User: The target is rare lipoprotein A from Solirubrobacter: MPRSTLRRSLLCAGALCLTASATTPALADAAPQVGVSAKRLNIQTGSRATVKGRLQAPGSVRLQIQRGHRWVTIDRDRTDARGRYALRGRLRQPTSARARVKTSSGATRVVGRLNVYRRALASWYGPGLFGNKLGCGGTLTTGSIGVANKHLPCGSKVTLRHRGRVLRVRVIDRGPYVGGREYDLTAATARKLGFSGHGPIQATR

The starting design is a 77-residue minibinder: MTMEEELREFIRQEIEYFIAYTKHHAKKNGGDKEALREYAAKLLTTVLYKIYMYLQRLILREEFGMTEEEVDEAQAQ

Co-folded model of the target and the binder:
């Protein structure tokens, strides 16, 4: 009895050990259809966004940005014989949108958020005002992230850049009421951006 | 521009901020003098804190040779 049971048990045990190892490597062998080697997606108005990379096979590529439910092409390229491409899109208006590469074969790859900045004048606020109602609802706290703006709809998203730091925030308040200033940053927003005093900030709106 | 000139200009702009916001509040709240006093006192706190932080930044930069990043770290608590 032990010898026949031992023979069948050893064969079953051997078969079970192989199943876990056989299934894992198949996904690791799939090379990306759209390779991305470099990108520049935070730009001033009038500058070029860039996406560079390589397809598995030569073809055509498009750089696209999302507008609502649609993808709008902002540049096209045709690869070299090795499948290398260089996309360069120029936008003259401030904007923030998801960006992707689309190929002639129908493959797509989201490459990040394109932010196109203009100069805006800003200041910051908070101390002495914590606990006050915000113009867009809720209460200003030491941890509040957002901006005041006179005209943008409440909850509008704005990407800000200052000294190389980038933060995407919402309009949570009204103001500022000083002529020429467009944004007031909450204290926590200013700290995250290294913003102090008054002066220029880069904004996608 | 000297440190004094930078500070004077900063304070001047903060006074403009204080005046503009106080006028806006007065218009919005229909002349309630006690509410305006309370708001102005709170707003003055913001103005004075901003002046203090700006002066500290100038001293750290000019007298101690700190970079903007180093000042950011020193002022974070």
């Amino acid at each position: 009895m032990p010898r026949s049971t031992l023979r069948r048990s050893l064969l079953c045990a051997g078969a079970l050990c192989l199943t876990a190892s056989a299934t894992t490597p198949a996904l690791a062998d799939a090379a990306p259809q759209v390779g991305v080697s470099a990108k520049r997606l935070n730009i001033q108005t009038g500058s070029r966004a860039t996406v560079k990379g390589r397809l598995q096979a030569p073809g055509s590529v498009r750089l696209q940005i999302q507008r609502g439910h649609r993808w709008v092409t902002i540049d096209r390229d045709r690869t070299d014989a090795r499948g290398r491409y260089a996309l360069r899109g120029r936008l003259r208006q401030p904007t923030s949108a998801r960006a992707r590469v689309k190929t002639s074969s129908g493959a797509t790859r989201v490459v990040g958020r394109l932010n196109v900045y203009r100069r805006a004048l800003a200041s910051w606020y908070g101390p002495g005002l914590f606990g006050n109602k915000l113009g867009c609802g809720g209460t200003l706290t030491t941890g509040s992230i957002g901006v005041a703006n006179k005209h943008l709809p409440c909850g509008s998203k704005v990407t800000l850049r200052h000294r190389g730091r980038v933060l995407r925030v919402r309009v949570i308040d009204r103001g500022p009421y000083v002529g020429g200033r467009e944004y007031d940053l909450t204290a926590a927003t200013a700290r995250k951006l290294g913003f102090s005093g008054h002066g220029p900030i880069q904004a996608t709106r | 521009m000297t440190m004094e000139e930078e500070l004077r200009e900063f304070i001047r702009q903060e006074i403009e901020y204080f005046i503009a916001y106080t006028k806006h509040h007065a218009k919005k709240n229909g002349g309630d003098k006690e509410a305006l006093r309370e708001y102005a006192a709170k707003l003055l706190t913001t103005v004075l804190y901003k002046i203090y932080m700006y002066l500290q930044r100038l001293i750290l930069r000019e007298e101690f040779g700190m970079t903007e990043e180093e000042v950011d770290e020193a002022q974070a608590q």

Where does it sit on the target?

Expert: The site spans strands and loops, including target W124 to G128, P176 to V178, R163, R181, D184 and S196 to H198. The binder's first helix lies along target Y177 and H198, its second crosses W124 and P127, and its third reaches R163. All structures and outcomes here are computed, with nothing measured in a lab.

User: What does E14Y/R57I do in the first round?

Expert: It is predicted to diminish binding sharply. Binder E14 originally grazes target H198, while binder R57 hydrogen-bonds to target S196. Isoleucine cannot make that side-chain bond, but the variant has no reliable placement, and neither edit can be blamed alone. The starting design remains the reference, on which edits are built and judged.

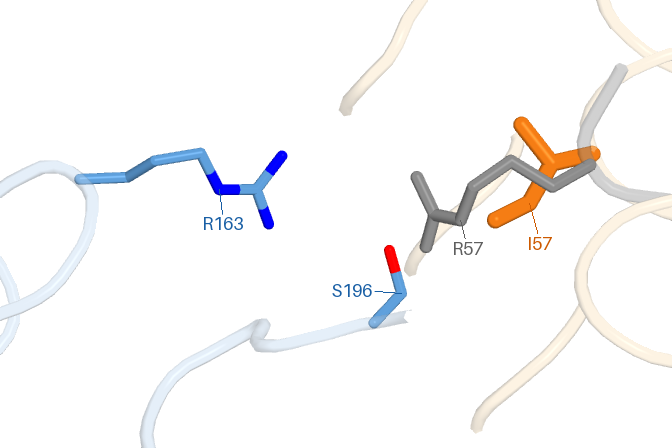
R57I is laid onto the earlier pose near target R163 and S196, with the old side chain gray, the new one orange and target residues blue. Dashes in these pictures mark polar contacts in a single prediction; the text counts only contacts that most of the models share.

User: What about Q13K/L43T?

Expert: Predicted binding is about the same, so the reference stands. Binder K13 still rests against target H198 but lacks glutamine's hydrogen bond to target R181, suggesting that bond is dispensable. Binder position 43 only skims target L129 either way.

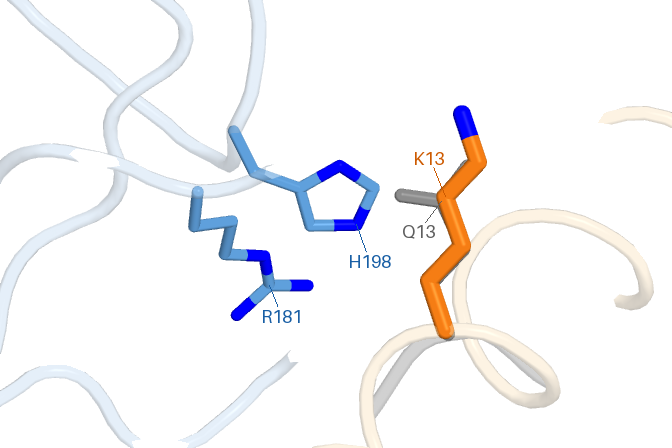
Q13K is shown with target R181 and H198.

User: And T46F?

Expert: This edit is predicted to diminish binding greatly. Binder T46, in the second helix, nestles against target Y125 and hydrogen-bonds to the backbone of P127. The variant's position is uncertain, but a bulky ring without a hydroxyl probably suits that close approach poorly.

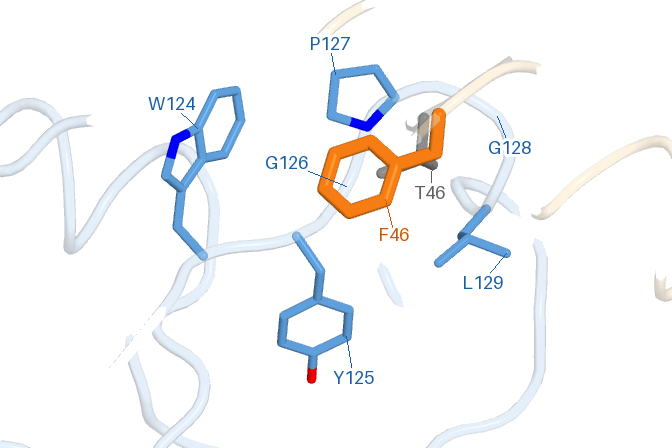
T46F is shown beside target W124 through L129.

User: How does H24F/D72Y fare?

Expert: The pair is predicted to diminish binding. Binder F24 stays against target Y177 but loses histidine's hydrogen bond. Binder position 72 trades salt bridges with target R163 and R165 for contacts with R165, R191 and G194. The lost polar interactions may outweigh the gains, though the edits are not separated.

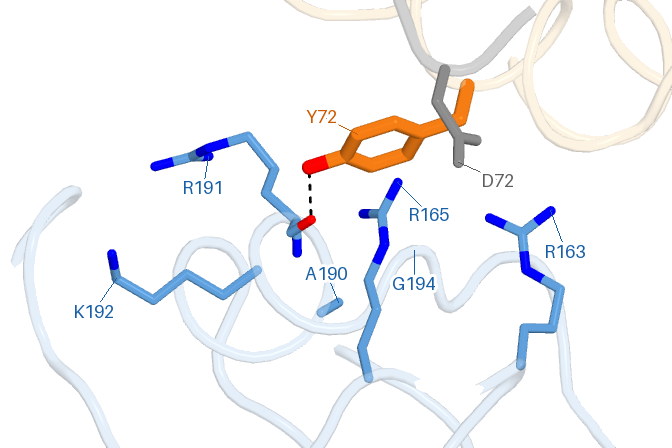
D72Y is shown with target R163, R165, R191 and G194.

User: What happens with K33E?

Expert: It is predicted to boost binding and joins the reference. Neither residue at this second-helix position makes steady contact with the target. Binder T46 gains a hydrogen bond to the backbone of target G126, but the contacts do not explain how the edit brings that about.

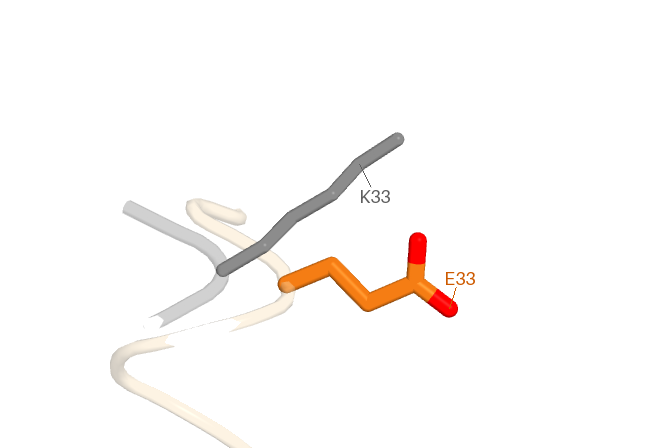
K33E is shown with no target residue close enough to draw.

User: What does T46I do?

Expert: Binding is predicted to diminish steeply, and the variant cannot be placed with confidence. Isoleucine is branched like threonine, but larger and without a hydroxyl to offer the backbone of target G126 and P127. Together with T46F, this suggests a need for small size, hydrogen bonding or both.

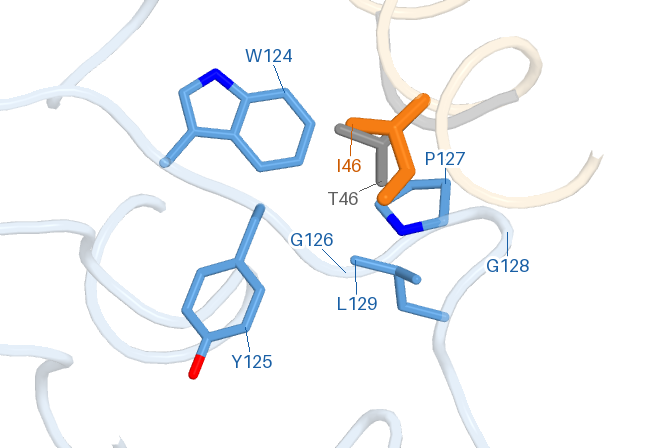
T46I is shown beside target W124 through L129.

User: And T45V/E68D?

Expert: This round is predicted to boost binding, and both edits carry forward. Binder V45 sits against target P127 and G128 as threonine does, and its nonpolar surface may suit the proline ring. Binder position 68 exchanges a salt bridge with target R163 for a hydrogen bond from its own backbone. Either edit could be responsible.

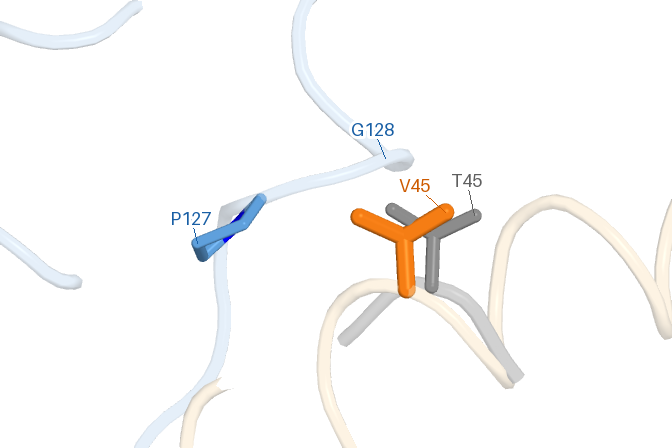
T45V is shown with target P127 and G128.

User: What about K50E/E69Q?

Expert: These edits are predicted to diminish binding severely, leaving no dependable pose. In the reference, binder K50 lies against target W124 and hydrogen-bonds to its backbone, while binder E69 only brushes target R163. Glutamate might seem a match for nearby target R181, but it cannot donate lysine's hydrogen bond, a plausible cause of the loss.

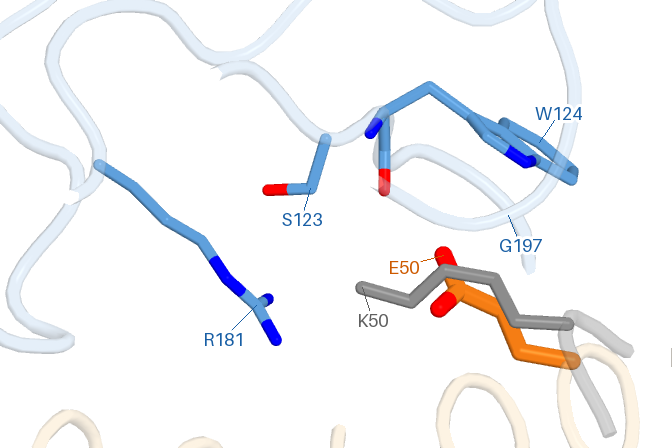
K50E is shown with target S123, W124, R181 and G197.

User: How does K42L/K50I compare?

Expert: It too is predicted to diminish binding greatly, with no trustworthy placement. Binder K42 lightly contacts target P127 to L129 and N132 in the reference. Isoleucine at binder position 50, like glutamate, has no side-chain donor for target W124. Both rounds point to K50, although neither isolates it.

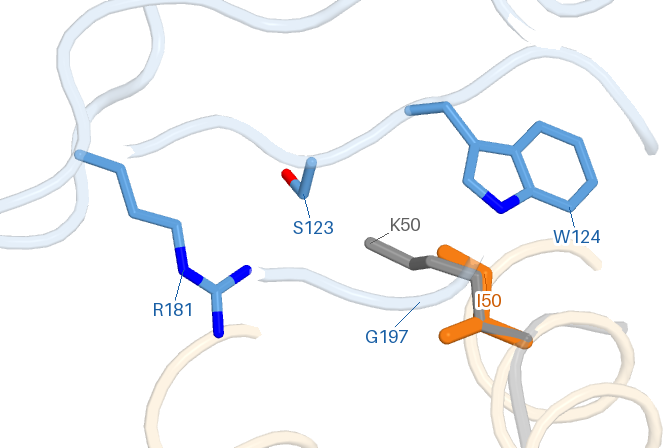
K50I is laid onto the earlier pose near target S123, W124, R181 and G197.

User: What does R57L do?

Expert: The edit is predicted to diminish binding. Leucine removes a positive charge near target R163, but also gives up the hydrogen bond to target S196, which it scarcely reaches. That bond seems worth more than relief from repulsion, consistent with the round containing R57I.

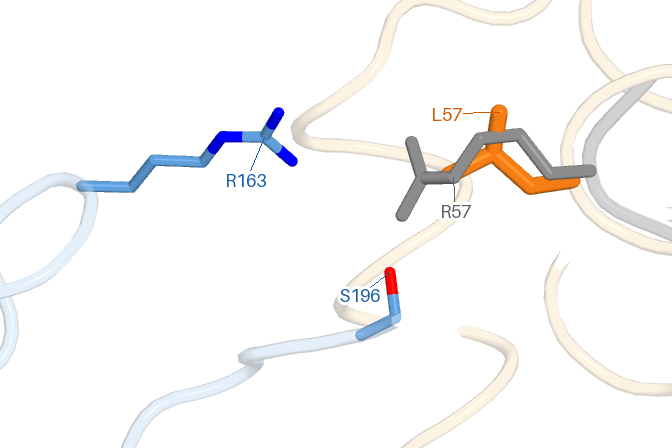
R57L is shown with target R163 and S196.

User: And E69D?

Expert: Predicted binding is essentially unchanged, so the reference keeps E69. Either acid sits at the fringe of the interface near target R163. Binder D72 gains a salt bridge with target R165 but loses packing against R163, with no evident net benefit.

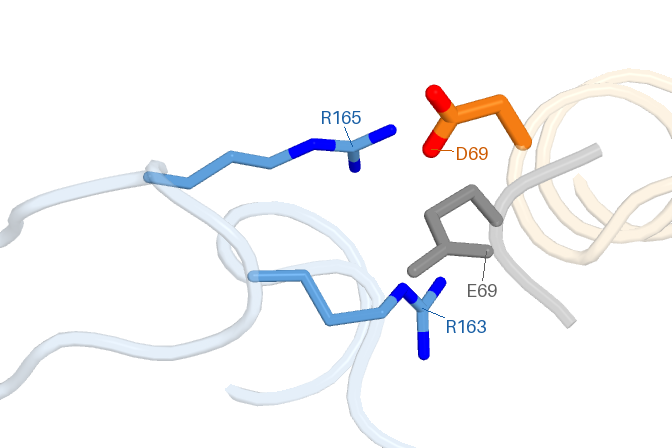
E69D is shown near target R163 and R165, with the old binder laid onto the new pose.

User: What comes of F10G/H24L?

Expert: Binding is predicted to diminish sharply. Binder F10 covers target G197 and H198, whereas glycine hardly reaches H198. Nearby binder E14 also loses its salt bridge to target R181 and hydrogen bond to H198. Binder L24 keeps contact with target Y177, so the missing phenylalanine ring is the likelier cause.

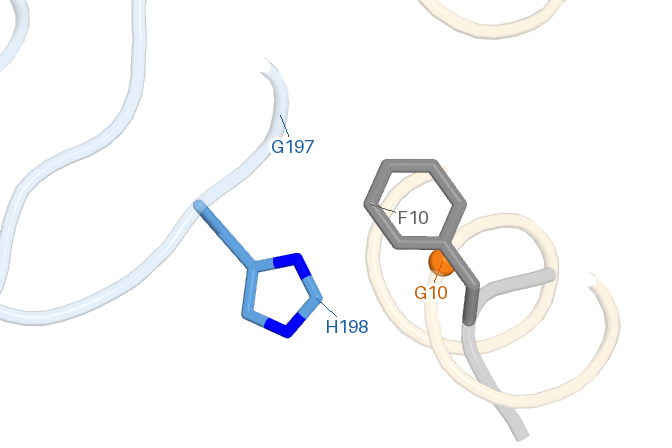
F10G is shown with target G197 and H198.

User: What about E14R/K42D?

Expert: The pair is predicted to diminish binding heavily, and the pose becomes uncertain. Arginine replaces the binder acid paired with target R181, probably turning attraction into repulsion. The charge reversal at binder position 42, near target N132, may also contribute.

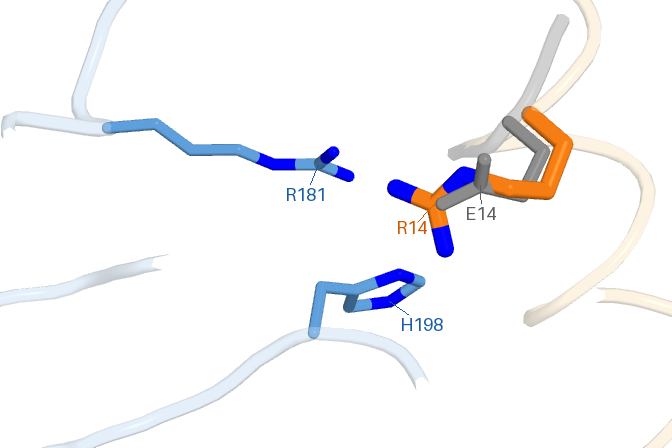
E14R is laid onto the earlier pose near target R181 and H198.

User: And E14K/E16Q?

Expert: Again, binding is predicted to diminish greatly, with no reliable structure of the complex. Binder E16 only grazes target V178, whereas binder E14 engages target R181 and H198. Tyrosine, arginine and lysine at position 14 all accompany large losses, suggesting the acid matters, though each comes with another edit.

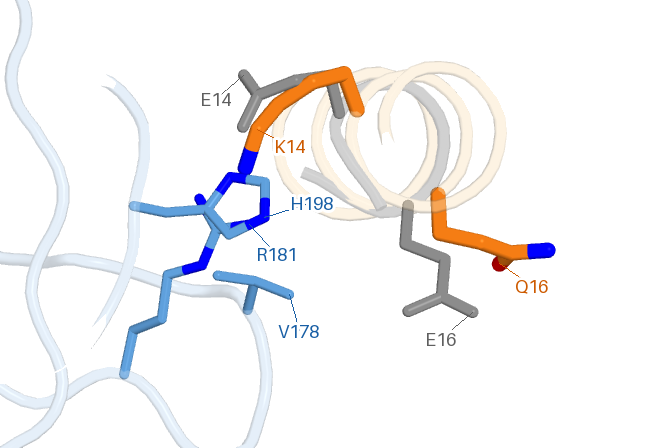
E14K/E16Q is laid onto the earlier pose near target V178, R181 and H198.

User: How does I15V/Y21Q fare?

Expert: It is predicted to boost binding greatly and becomes the reference. Binder Y21 lies against target P176 and Y177 and hydrogen-bonds to D184; Q21 instead bonds to the backbone of Y177. Binder Y17 gains contact with target P176 and V178, and binder A20 with target Y177. The slimmer glutamine may let the helix settle against this loop. Binder position 15 has no steady target contact, but I15V could help indirectly.

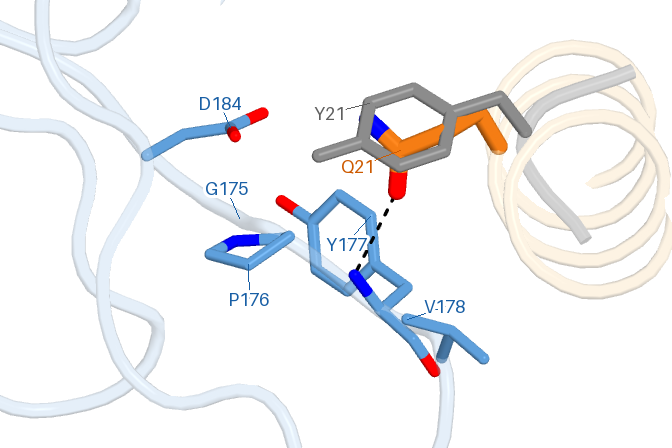
Y21Q is shown with target G175 through V178 and D184.

User: What does F10R do?

Expert: It is predicted to diminish binding, so F10 stays. Arginine keeps contact with target H198 but not G197, and binder E14 loses its interactions with target R181 and H198. As with glycine, this suggests that phenylalanine helps hold the neighbouring polar contacts in place.

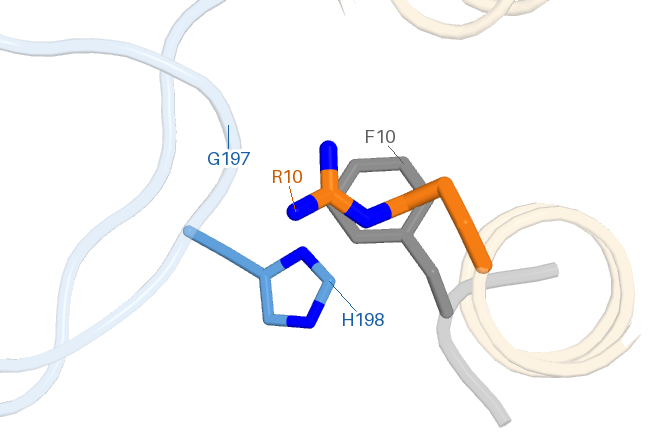
F10R is shown with target G197 and H198.

User: Which design is best overall?

Expert: The one carrying I15V/Y21Q/K33E/T45V/E68D, which has a confidently modelled interface and is predicted to bind far better than the start: MTMEEELREFIRQEVEYFIAQTKHHAKKNGGDEEALREYAAKLLVTVLYKIYMYLQRLILREEFGMTDEEVDEAQAQ

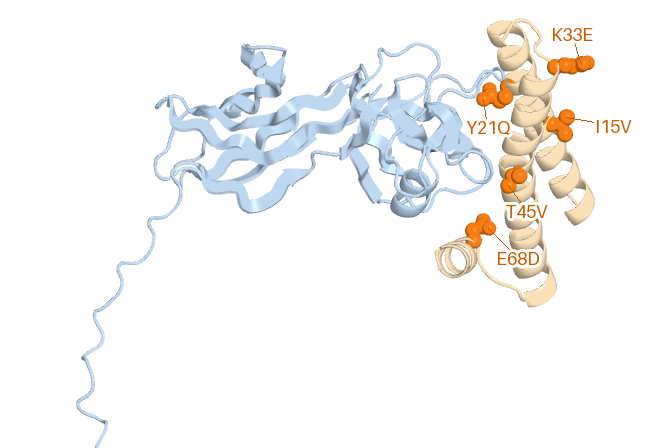
The whole final complex is shown with the target pale blue, the binder pale orange and side chains that differ from the start as orange spheres.

User: What does this target want from a binder?

Expert: On the binder's first helix, the predictions favor aromatic F10 against target G197 and H198, and acidic E14 facing target R181. They also favor binder Y17 and A20 against the target's P176 to V178 loop, with a slim, polar Q21 reaching its backbone.

On the second helix, they favor small, hydroxyl-bearing T46 at the backbone of target G126 and P127, with binder V45 alongside. Long hydrogen-bond donors, binder K50 and R57, serve target W124 and S196 respectively. On the third helix, acidic D72 pairs with target R163.

The predictions disfavor larger nonpolar residues at binder position 46, positive charge at 14, loss of the ring at 10 and loss of the donors at 50 and 57. Single edits support F10, T46, R57 and, away from the interface, E33; the other preferences are inferred from paired edits and modelled contacts.